Side-chain swaps in a minibinder against a DsbD N-terminal domain protein

The binder covered a loop-rich surface of the target, an Acidobacteriota protein containing a thiol:disulfide interchange protein DsbD N-terminal domain. This surface comprised a long loop, a short helix with the loop after it, and a hairpin carrying a pair of cysteines. All structures and outcomes here were computed, and none was checked at the bench.

Target sequence: MMKTFLAAGVLAATAAGADWSAPVEVRHDDQRCVTYRARAAGGYLSVEAVHDEGWHTYAFDNRVRALEKLAGRQSTGIDRPTELKVSGVELDGPWHQSAPKDASKPELLWFTWVFSGRAVFMAKLKGSAAGPVRISIRGQACTESTCKEINATLEVPAPDAGSGAPPAEWSGLIPVR

Starting binder, 64 residues: MSLADKAAKFVEENIDNEEKMKELVKEIKKLPAEEFIEIAQKLQEKGYYLMGGKTIFRYDEIFQ

Computed backbone of the complex, before any changes:
Amino acid sequence: MMKTFLAAGVLAATAAGADWSAPVEVRHDDQRCVTYRARAAGGYLSVEAVHDEGWHTYAFDNRVRALEKLAGRQSTGIDRPTELKVSGVELDGPWHQSAPKDASKPELLWFTWVFSGRAVFMAKLKGSAAGPVRISIRGQACTESTCKEINATLEVPAPDAGSGAPPAEWSGLIPVR
Amino acid sequence: MSLADKAAKFVEENIDNEEKMKELVKEIKKLPAEEFIEIAQKLQEKGYYLMGGKTIFRYDEIFQ
């Protein structure tokens, strides 16, 4: 007990800004749809979205992408994009997202881009956190037969004082339009 | 009444019944593309939108 307490205290201090948040599961009835967690480290805010089999969410810029493809034609529907709102710290520039997969059905005038499996979203931080960092997540998770509205909040562990090279995954992300 | 008019009336009468909306979407997705588009666009004229290709919602739930 006492040895574990002292070690936990030291480890907590050394890892505070590097830790992932507690995961938040979006569920439809008893079925898990997508699980989010976030962390603030090295001057970046990162969000991970892990989709259960058959579930997907939509690109941040799904509406912009769809309107471009429609070119003034009327759609048969535009899927609700992922939206992240951050409090407690300012962002420096736009979110960057994993490259979404084109799941459009052009013959139906339906243009849409999805995340499935593991997706990552990152933004650069502007300065230090002014207080607790929190991310509000809105959007929609769907299968082939049903959809669930996303309304989740992540409590992000305090950013560490370090700055450094971008996280390894940063270069593979694309800016949200 | 056209098929699009019938679908729109059904939606107006049943919009709060999620299972009926899911079943309607399943059925209209079996139609030829031209009929599917006509129904979807008729629904939009009345303020109803497909989401995820699986359910029908009022427009303000998507874009304010």
């Amino acid at each position: 007990m006492m040895k574990t307490f002292l070690a936990a205290g030291v480890l907590a201090a050394t890892a505070a800004g590097a830790d992932w948040s507690a995961p938040v599961e979006v569920r439809h009835d008893d079925q898990r749809c997508v699980t989010y967690r976030a962390r603030a480290a090295g001057g970046y805010l990162s969000v991970e979205a892990v989709h259960d089999e058959g579930w997907h969410t939509y690109a941040f810029d799904n509406r912009v992408r769809a309107l471009e493809k429609l070119a003034g034609r009327q759609s048969t529907g535009i899927d609700r994009p992922t939206e992240l709102k951050v409090s407690g710290v300012e962002l420096d520039g736009p979110w960057h997202q994993s490259a979404p997969k084109d799941a459009s059905k052009p013959e139906l005038l339906w243009f849409t881009w999805v995340f499935s499996g593991r997706a990552v979203f990152m933004a650069k931080l502007k300065g230090s956190a002014a207080g607790p960092v929190r991310i509000s997540i809105r959007g929609q998770a769907c299968t082939e037969s049903t959809c669930k509205e996303i309304n989740a909040t992540l409590e992000v562990p305090a950013p560490d004082a370090g700055s450094g090279a971008p996280p390894a995954e940063w270069s593979g992300l694309i800016p949200v339009r | 009444m056209s098929l699009a008019d019938k679908a729109a009336k059904f939606v107006e009468e049943n919009i709060d019944n999620e299972e009926k909306m899911k079943e309607l979407v399943k059925e209209i997705k079996k139609l030829p593309a031209e009929e599917f588009i006509e129904i979807a666009q008729k629904l939009q004229e009345k303020g109803y939108y497909l989401m995820g290709g699986k359910t029908i919602f009022r427009y303000d739930e998507i874009f304010q």

At the start, the binder's third helix lay across the target's Gln74, Ser75, Thr76, Leu108 and Leu109. Its first strand and its loops reached the target's Ile78 to Arg80 and the hairpin around Glu144. Each trial made one or more swaps in the template, meaning the best design so far, and was compared with it.

Trial 1 was K54P. The binder's Lys54, in a loop, lay against the target's Glu144 and Ser145, forming a salt bridge and a hydrogen bond to the backbone of Glu144. In the K54P variant, the predicted hold on the target was about the same, and the template stayed. Proline rested on the target's Ser145 and Thr146, while binder Phe36 and Leu50 gained contact with target Trp110. The salt bridge was apparently dispensable, or the new packing made up for it.

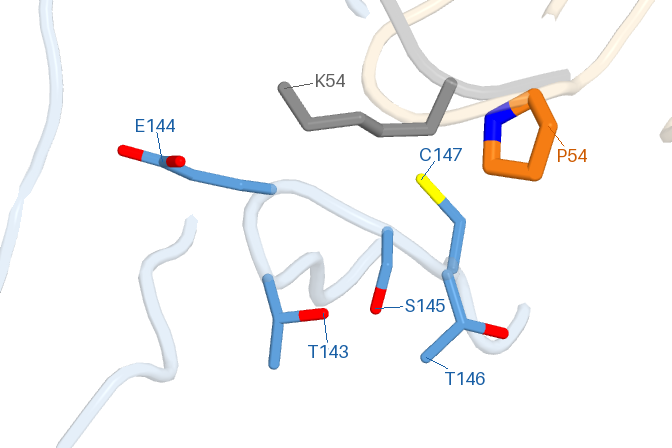
K54P beside target Thr143 to Cys147, with the old side chain gray, the new one orange and target residues blue. Dashes in these pictures mark polar contacts in a single prediction; only those that persist from model to model count as bonds in the text.

Trial 2 was Q41R, in the third helix, where glutamine touched the target's Gln74 and hydrogen-bonded to its backbone. Introduced into the template, Q41R produced a loss in predicted binding and was dropped. Arginine kept both interactions and binder Leu50 and Ile62 gained contacts, but Phe36 lost touch with target Thr76. The longer, charged side chain may have shifted how the helix sat.

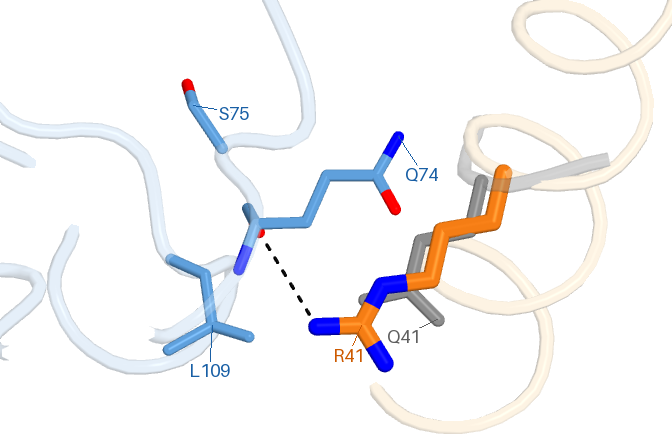
Q41R with target Gln74, Ser75 and Leu109.

Trial 3 was F57S, in the second strand, where phenylalanine only grazed the target's Gln140. The mutant's modelled binding was essentially preserved, and the template was unchanged. Serine made no lasting contact with the target, which suggested that the aromatic ring had contributed little.

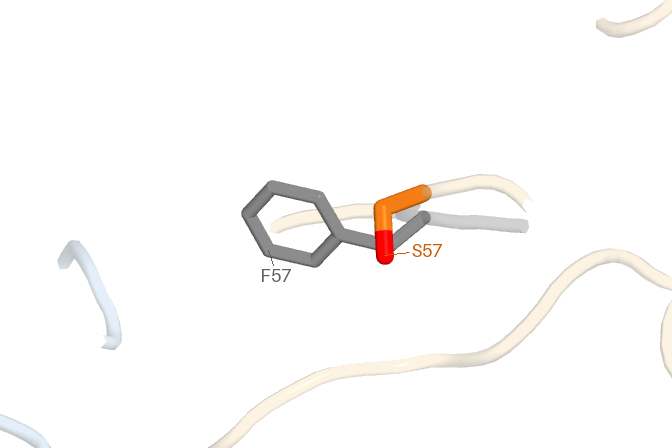
F57S, with the old binder laid onto the new pose and no target residue near enough to draw.

Trial 4 combined E18R, I37A and F63W. The binder's Glu18, in the second helix, had no regular target contact. Ile37, in the third, nestled against the target's Thr76, Leu108 and Leu109, and Phe63, near the chain's end, met the target's Arg63 and Ile78. Predicted binding went down sharply, and the set was discarded. The variant could not be placed reliably on the target. Trimming Ile37 plausibly left a gap in a hydrophobic patch, but no swap could be blamed individually.

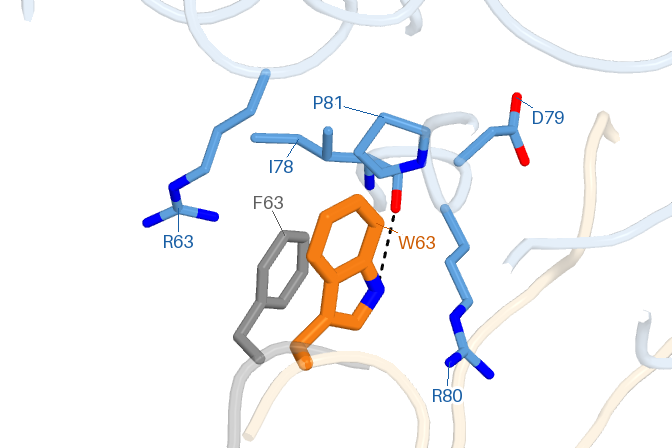
F63W with target Arg63 and Ile78 to Pro81.

Trial 5 combined F36A, K54Q and E61Q. Phe36, in the binder's third helix, leaned on the target's Thr76 and Leu108, Lys54 paired with target Glu144, and the loop residue Glu61 had no steady partner on the target. The set amounted to a large downgrade in predicted binding and was not kept. No dependable binding arrangement emerged. Since Lys54 had already proved replaceable, losing the Phe36 ring was a reasonable suspect, though it was not tested alone.

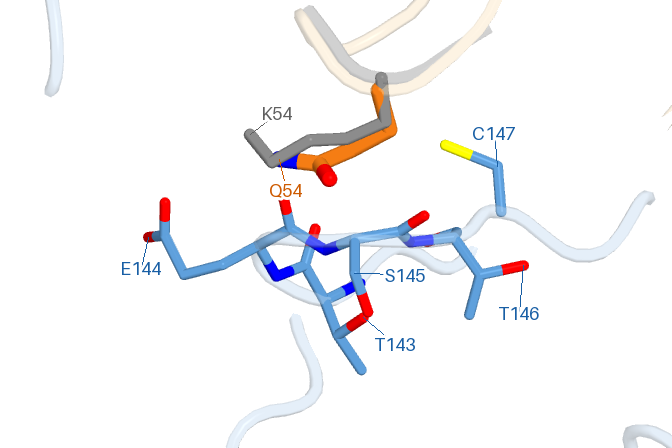
K54Q beside target Thr143 to Cys147, with the variant laid onto the earlier design's pose.

Trial 6 was E61Y, at that same loop glutamate that made no regular target contact. In the E61Y variant, the computed hold was about unchanged, so the template stayed. Tyrosine lay against the target's Arg80 and hydrogen-bonded to it, while binder Lys54 lost its salt bridge to Glu144. The changes may have cancelled, or neither may have mattered much.

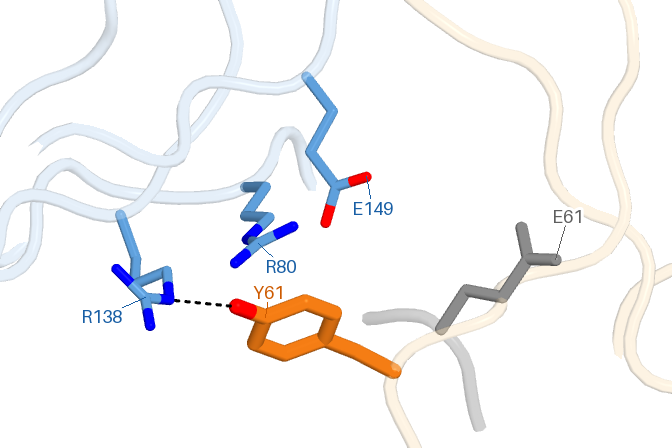
E61Y with target Arg80, Arg138 and Glu149.

Trial 7 combined A33M, Q41F and M51A. In the binder's third helix, Ala33 brushed the target's Glu107 and Leu108, and Gln41 bonded to the backbone of Gln74. Met51, in the first strand, rested on the target's Arg80 and Gln140. Together the swaps produced a large loss in predicted binding and were rejected. The binder's position became uncertain. Phenylalanine could not supply the side-chain hydrogen bond of Gln41, but the other swaps may also have contributed.

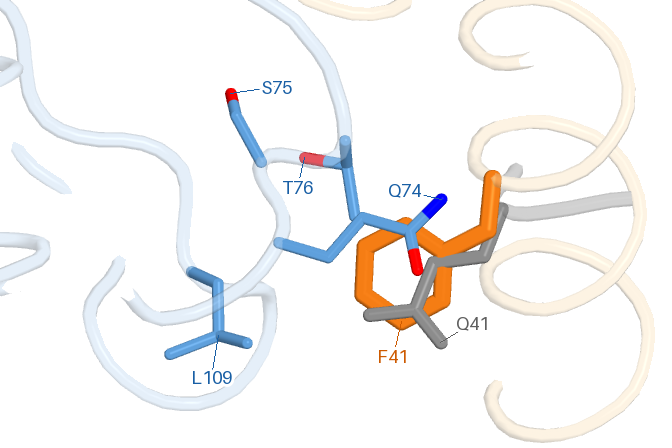
Q41F with target Gln74, Ser75, Thr76 and Leu109.

Trial 8 was Q41I alone, again replacing the glutamine that bonded to the target's Gln74. The mutant's predicted binding was greatly diminished, and it was set aside. It had no reliable placement from which to read contacts. Isoleucine, like phenylalanine, lacks a side-chain donor, whereas arginine had kept the bond at a smaller cost. The position therefore seemed to need a donor, preferably of glutamine's size.

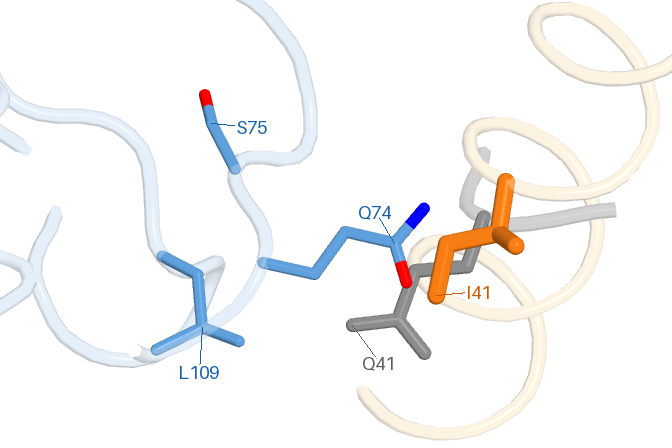
Q41I with target Gln74, Ser75 and Leu109.

Trial 9 was F57K, returning to the ring that skimmed the target's Gln140. Predicted binding went up, and this variant became the template. Lysine itself made no steady target contact. Elsewhere, binder Leu50 and Gly52 formed backbone-to-backbone hydrogen bonds with target Ile78, and Lys54 reached Cys147 while losing its salt bridge. The benefit was probably indirect. Because serine had been neutral, simply removing the ring did not explain it.

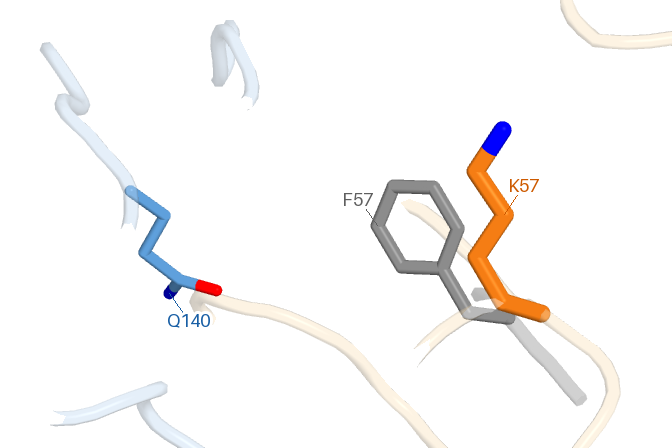
F57K with target Gln140.

Trial 10 was K54L. The binder's Lys54 now stretched along the target's Glu144, Ser145, Thr146 and Cys147. K54L was a downgrade in modelled binding and was not carried forward. Leucine kept these contacts except for Glu144, and a close approach of like charges, binder Lys29 and target Lys105, disappeared. The contacts did not clearly explain the loss, since proline had also given up Glu144 in trial 1 without penalty.

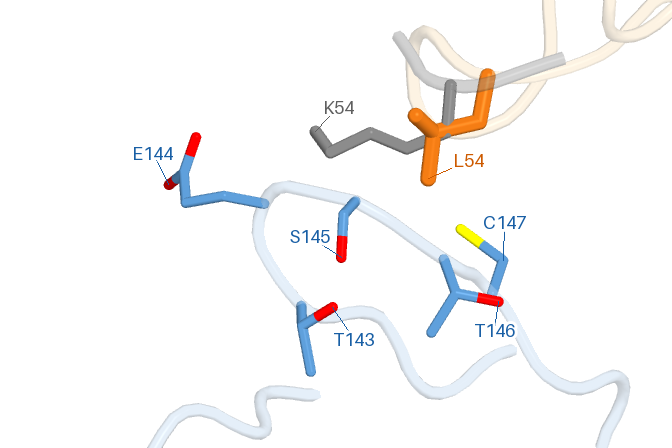
K54L with target Thr143 to Cys147.

Trial 11 was I37M, at the isoleucine seated among the target's Thr76, Leu108 and Leu109. In the I37M variant, the predicted hold was far weaker, and the template stayed. The complex could not be modelled with any certainty. Methionine is also hydrophobic, but longer and more flexible, so the patch probably required isoleucine's compact, branched shape. That reading also fitted the failure of the set containing I37A.

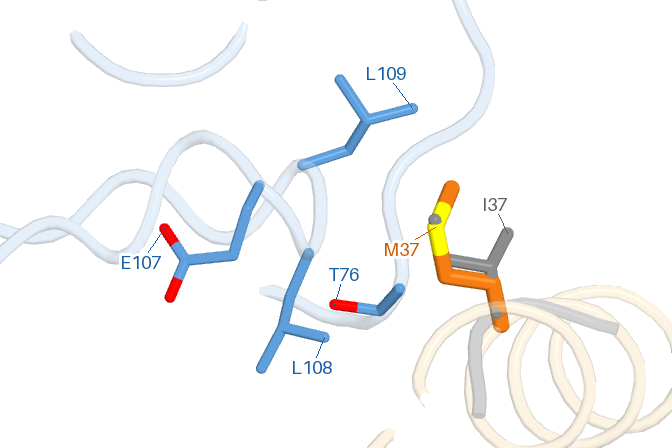
I37M with target Thr76, Glu107, Leu108 and Leu109.

Trial 12 was Y49L, in the first strand, where tyrosine lay against the target's Ile78. Introduced into the template, Y49L lowered predicted binding and was dropped. Leucine touched the target's Gly77 instead, and the hydrogen bonds of binder Gln41 and Gln44 around target Gln74 and Ser75 rearranged. The smaller side chain apparently could not cover Ile78 as the ring had.

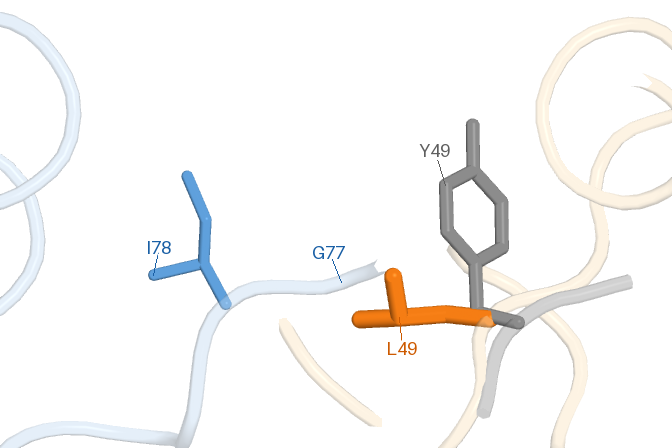
Y49L with target Gly77 and Ile78.

Trial 13 combined A33P, M51T and K54P. The binder's Ala33 lightly touched the target's Glu107 and Leu108, Met51 now only grazed Ile78, Gln140 and Cys147, and Lys54 ran along Glu144 to Cys147. The mutant's predicted binding was greatly enhanced, and all three swaps entered the template. Pro33 settled against target Leu108, Thr51 hydrogen-bonded to the backbone of Ile78, and Pro54 just brushed Glu144. Binder Gly53 gained a backbone bond to target Thr146, Tyr59 reached Ile78 and Phe63 reached Arg80, although Gly52 lost its bond to Ile78. Firmer contacts and the rigidity of proline may both have helped. No single swap could be credited, and K54P alone had been neutral in the starting design.

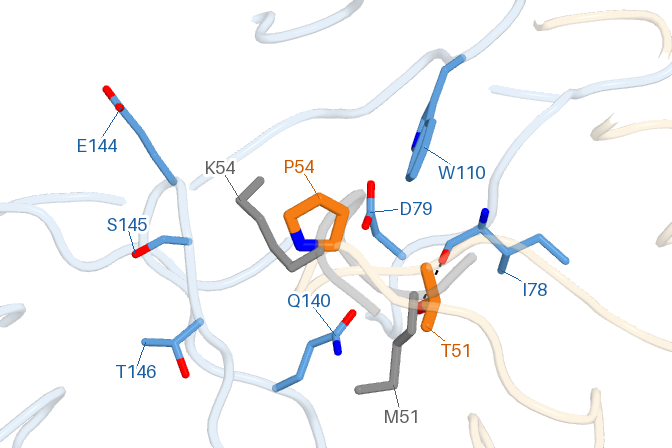
K54P and M51T with target Ile78, Asp79, Trp110, Gln140 and Glu144 to Thr146.

Trial 14 was Q44H, in the third helix, where glutamine hydrogen-bonded to the target's Gln74 and to the backbone of Ser75. Predicted binding went down, and the swap was left out. Histidine lay against Gln74 and still bonded to it but lost Ser75, while binder Gly53 gained a backbone bond to target Ser145. A rigid ring probably could not bridge both partners as the flexible amide had.

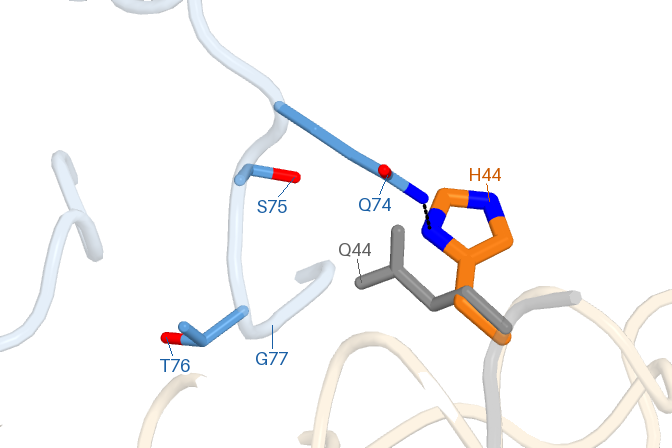
Q44H with target Gln74 to Gly77.

Trial 15 was M1Q, at the binder's first residue, which had no stable target contact. M1Q was an upgrade in computed binding and joined the template. Glutamine made no steady contact either. Binder Lys22 gained a hydrogen bond to target Thr146, Thr51 gained one to Gln140, and Pro54 met Ser145, while Gly53 lost its bond to Thr146. How the swap brought about these shifts was unclear.

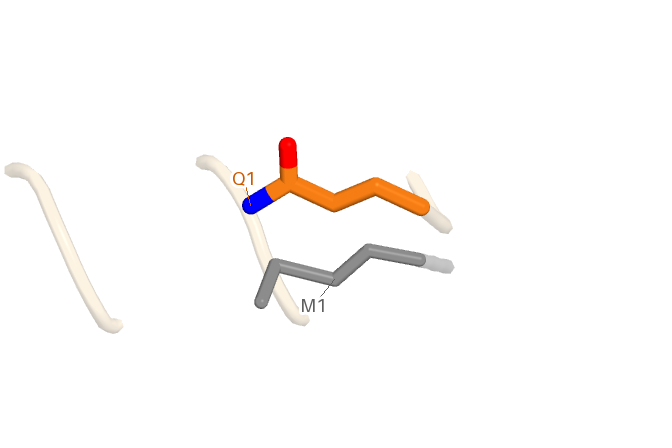
M1Q, with no target residue close enough to draw.

Trial 16 was F36L. The binder's Phe36 by now touched the target's Thr76, Leu108 and Trp110. In the F36L variant, the predicted hold was much weaker, and the swap was rejected. Leucine kept Thr76 and Leu108 but lost Trp110, and new contacts from binder Leu50 and Ile62 did not compensate. The ring's size and flat face seemed necessary to fill this patch, consistent with the failed set containing F36A.

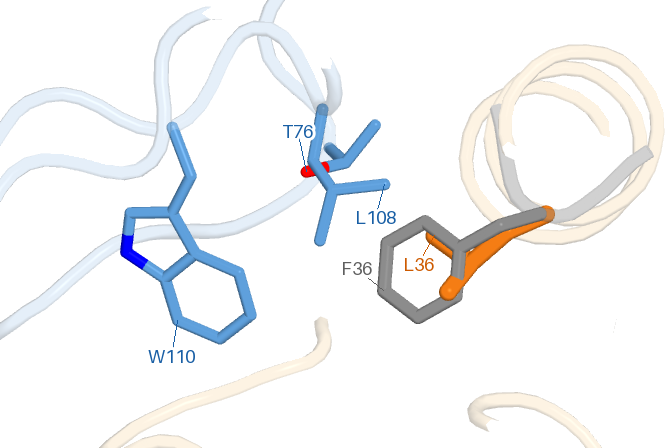
F36L with target Thr76, Leu108 and Trp110.

The best design was the one from trial 15, carrying M1Q, A33P, M51T, K54P and F57K. It was predicted to bind far better than the start, with a confidently modelled interface.

Final binder: QSLADKAAKFVEENIDNEEKMKELVKEIKKLPPEEFIEIAQKLQEKGYYLTGGPTIKRYDEIFQ

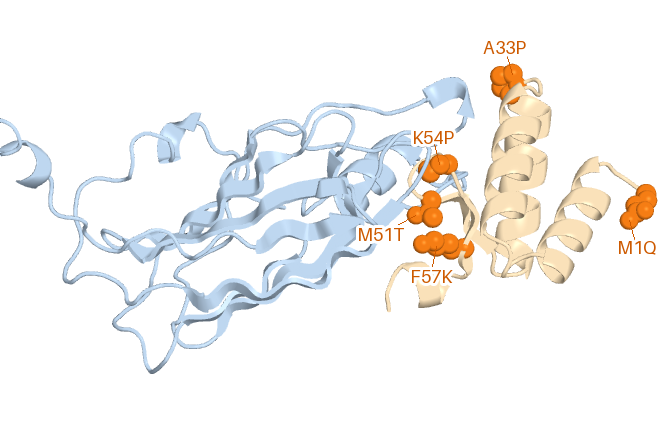
The final complex, with the target pale blue, the binder pale orange and side chains differing from the start as orange spheres.

The predictions favored a closely fitted third helix. Against the target's Thr76, Leu108, Leu109 and Trp110, the binder did best with an aromatic ring at 36 and a branched isoleucine at 37, flanked by Pro33 and Ala40. The target's Gln74 and Ser75 were best served by glutamines at binder positions 41 and 44. Around target Ile78, the predictions favored an aromatic residue at 49, with backbone bonding from Leu50 and further cover from Tyr59, Ile62 and Phe63. A small hydrogen-bonding threonine at 51 and a proline at 54 suited the neighboring hairpin, though they and Pro33 were supported only as a set. Lys57 and Gln1 helped without steady target contacts of their own.

The swaps to avoid, by these predictions, were a smaller side chain at 36 or 49, methionine at 37, a nonpolar residue or arginine at 41, histidine at 44 and leucine at 54. Neither keeping the salt bridge to target Glu144 nor adding a contact to Arg80 from position 61 appeared to be a priority.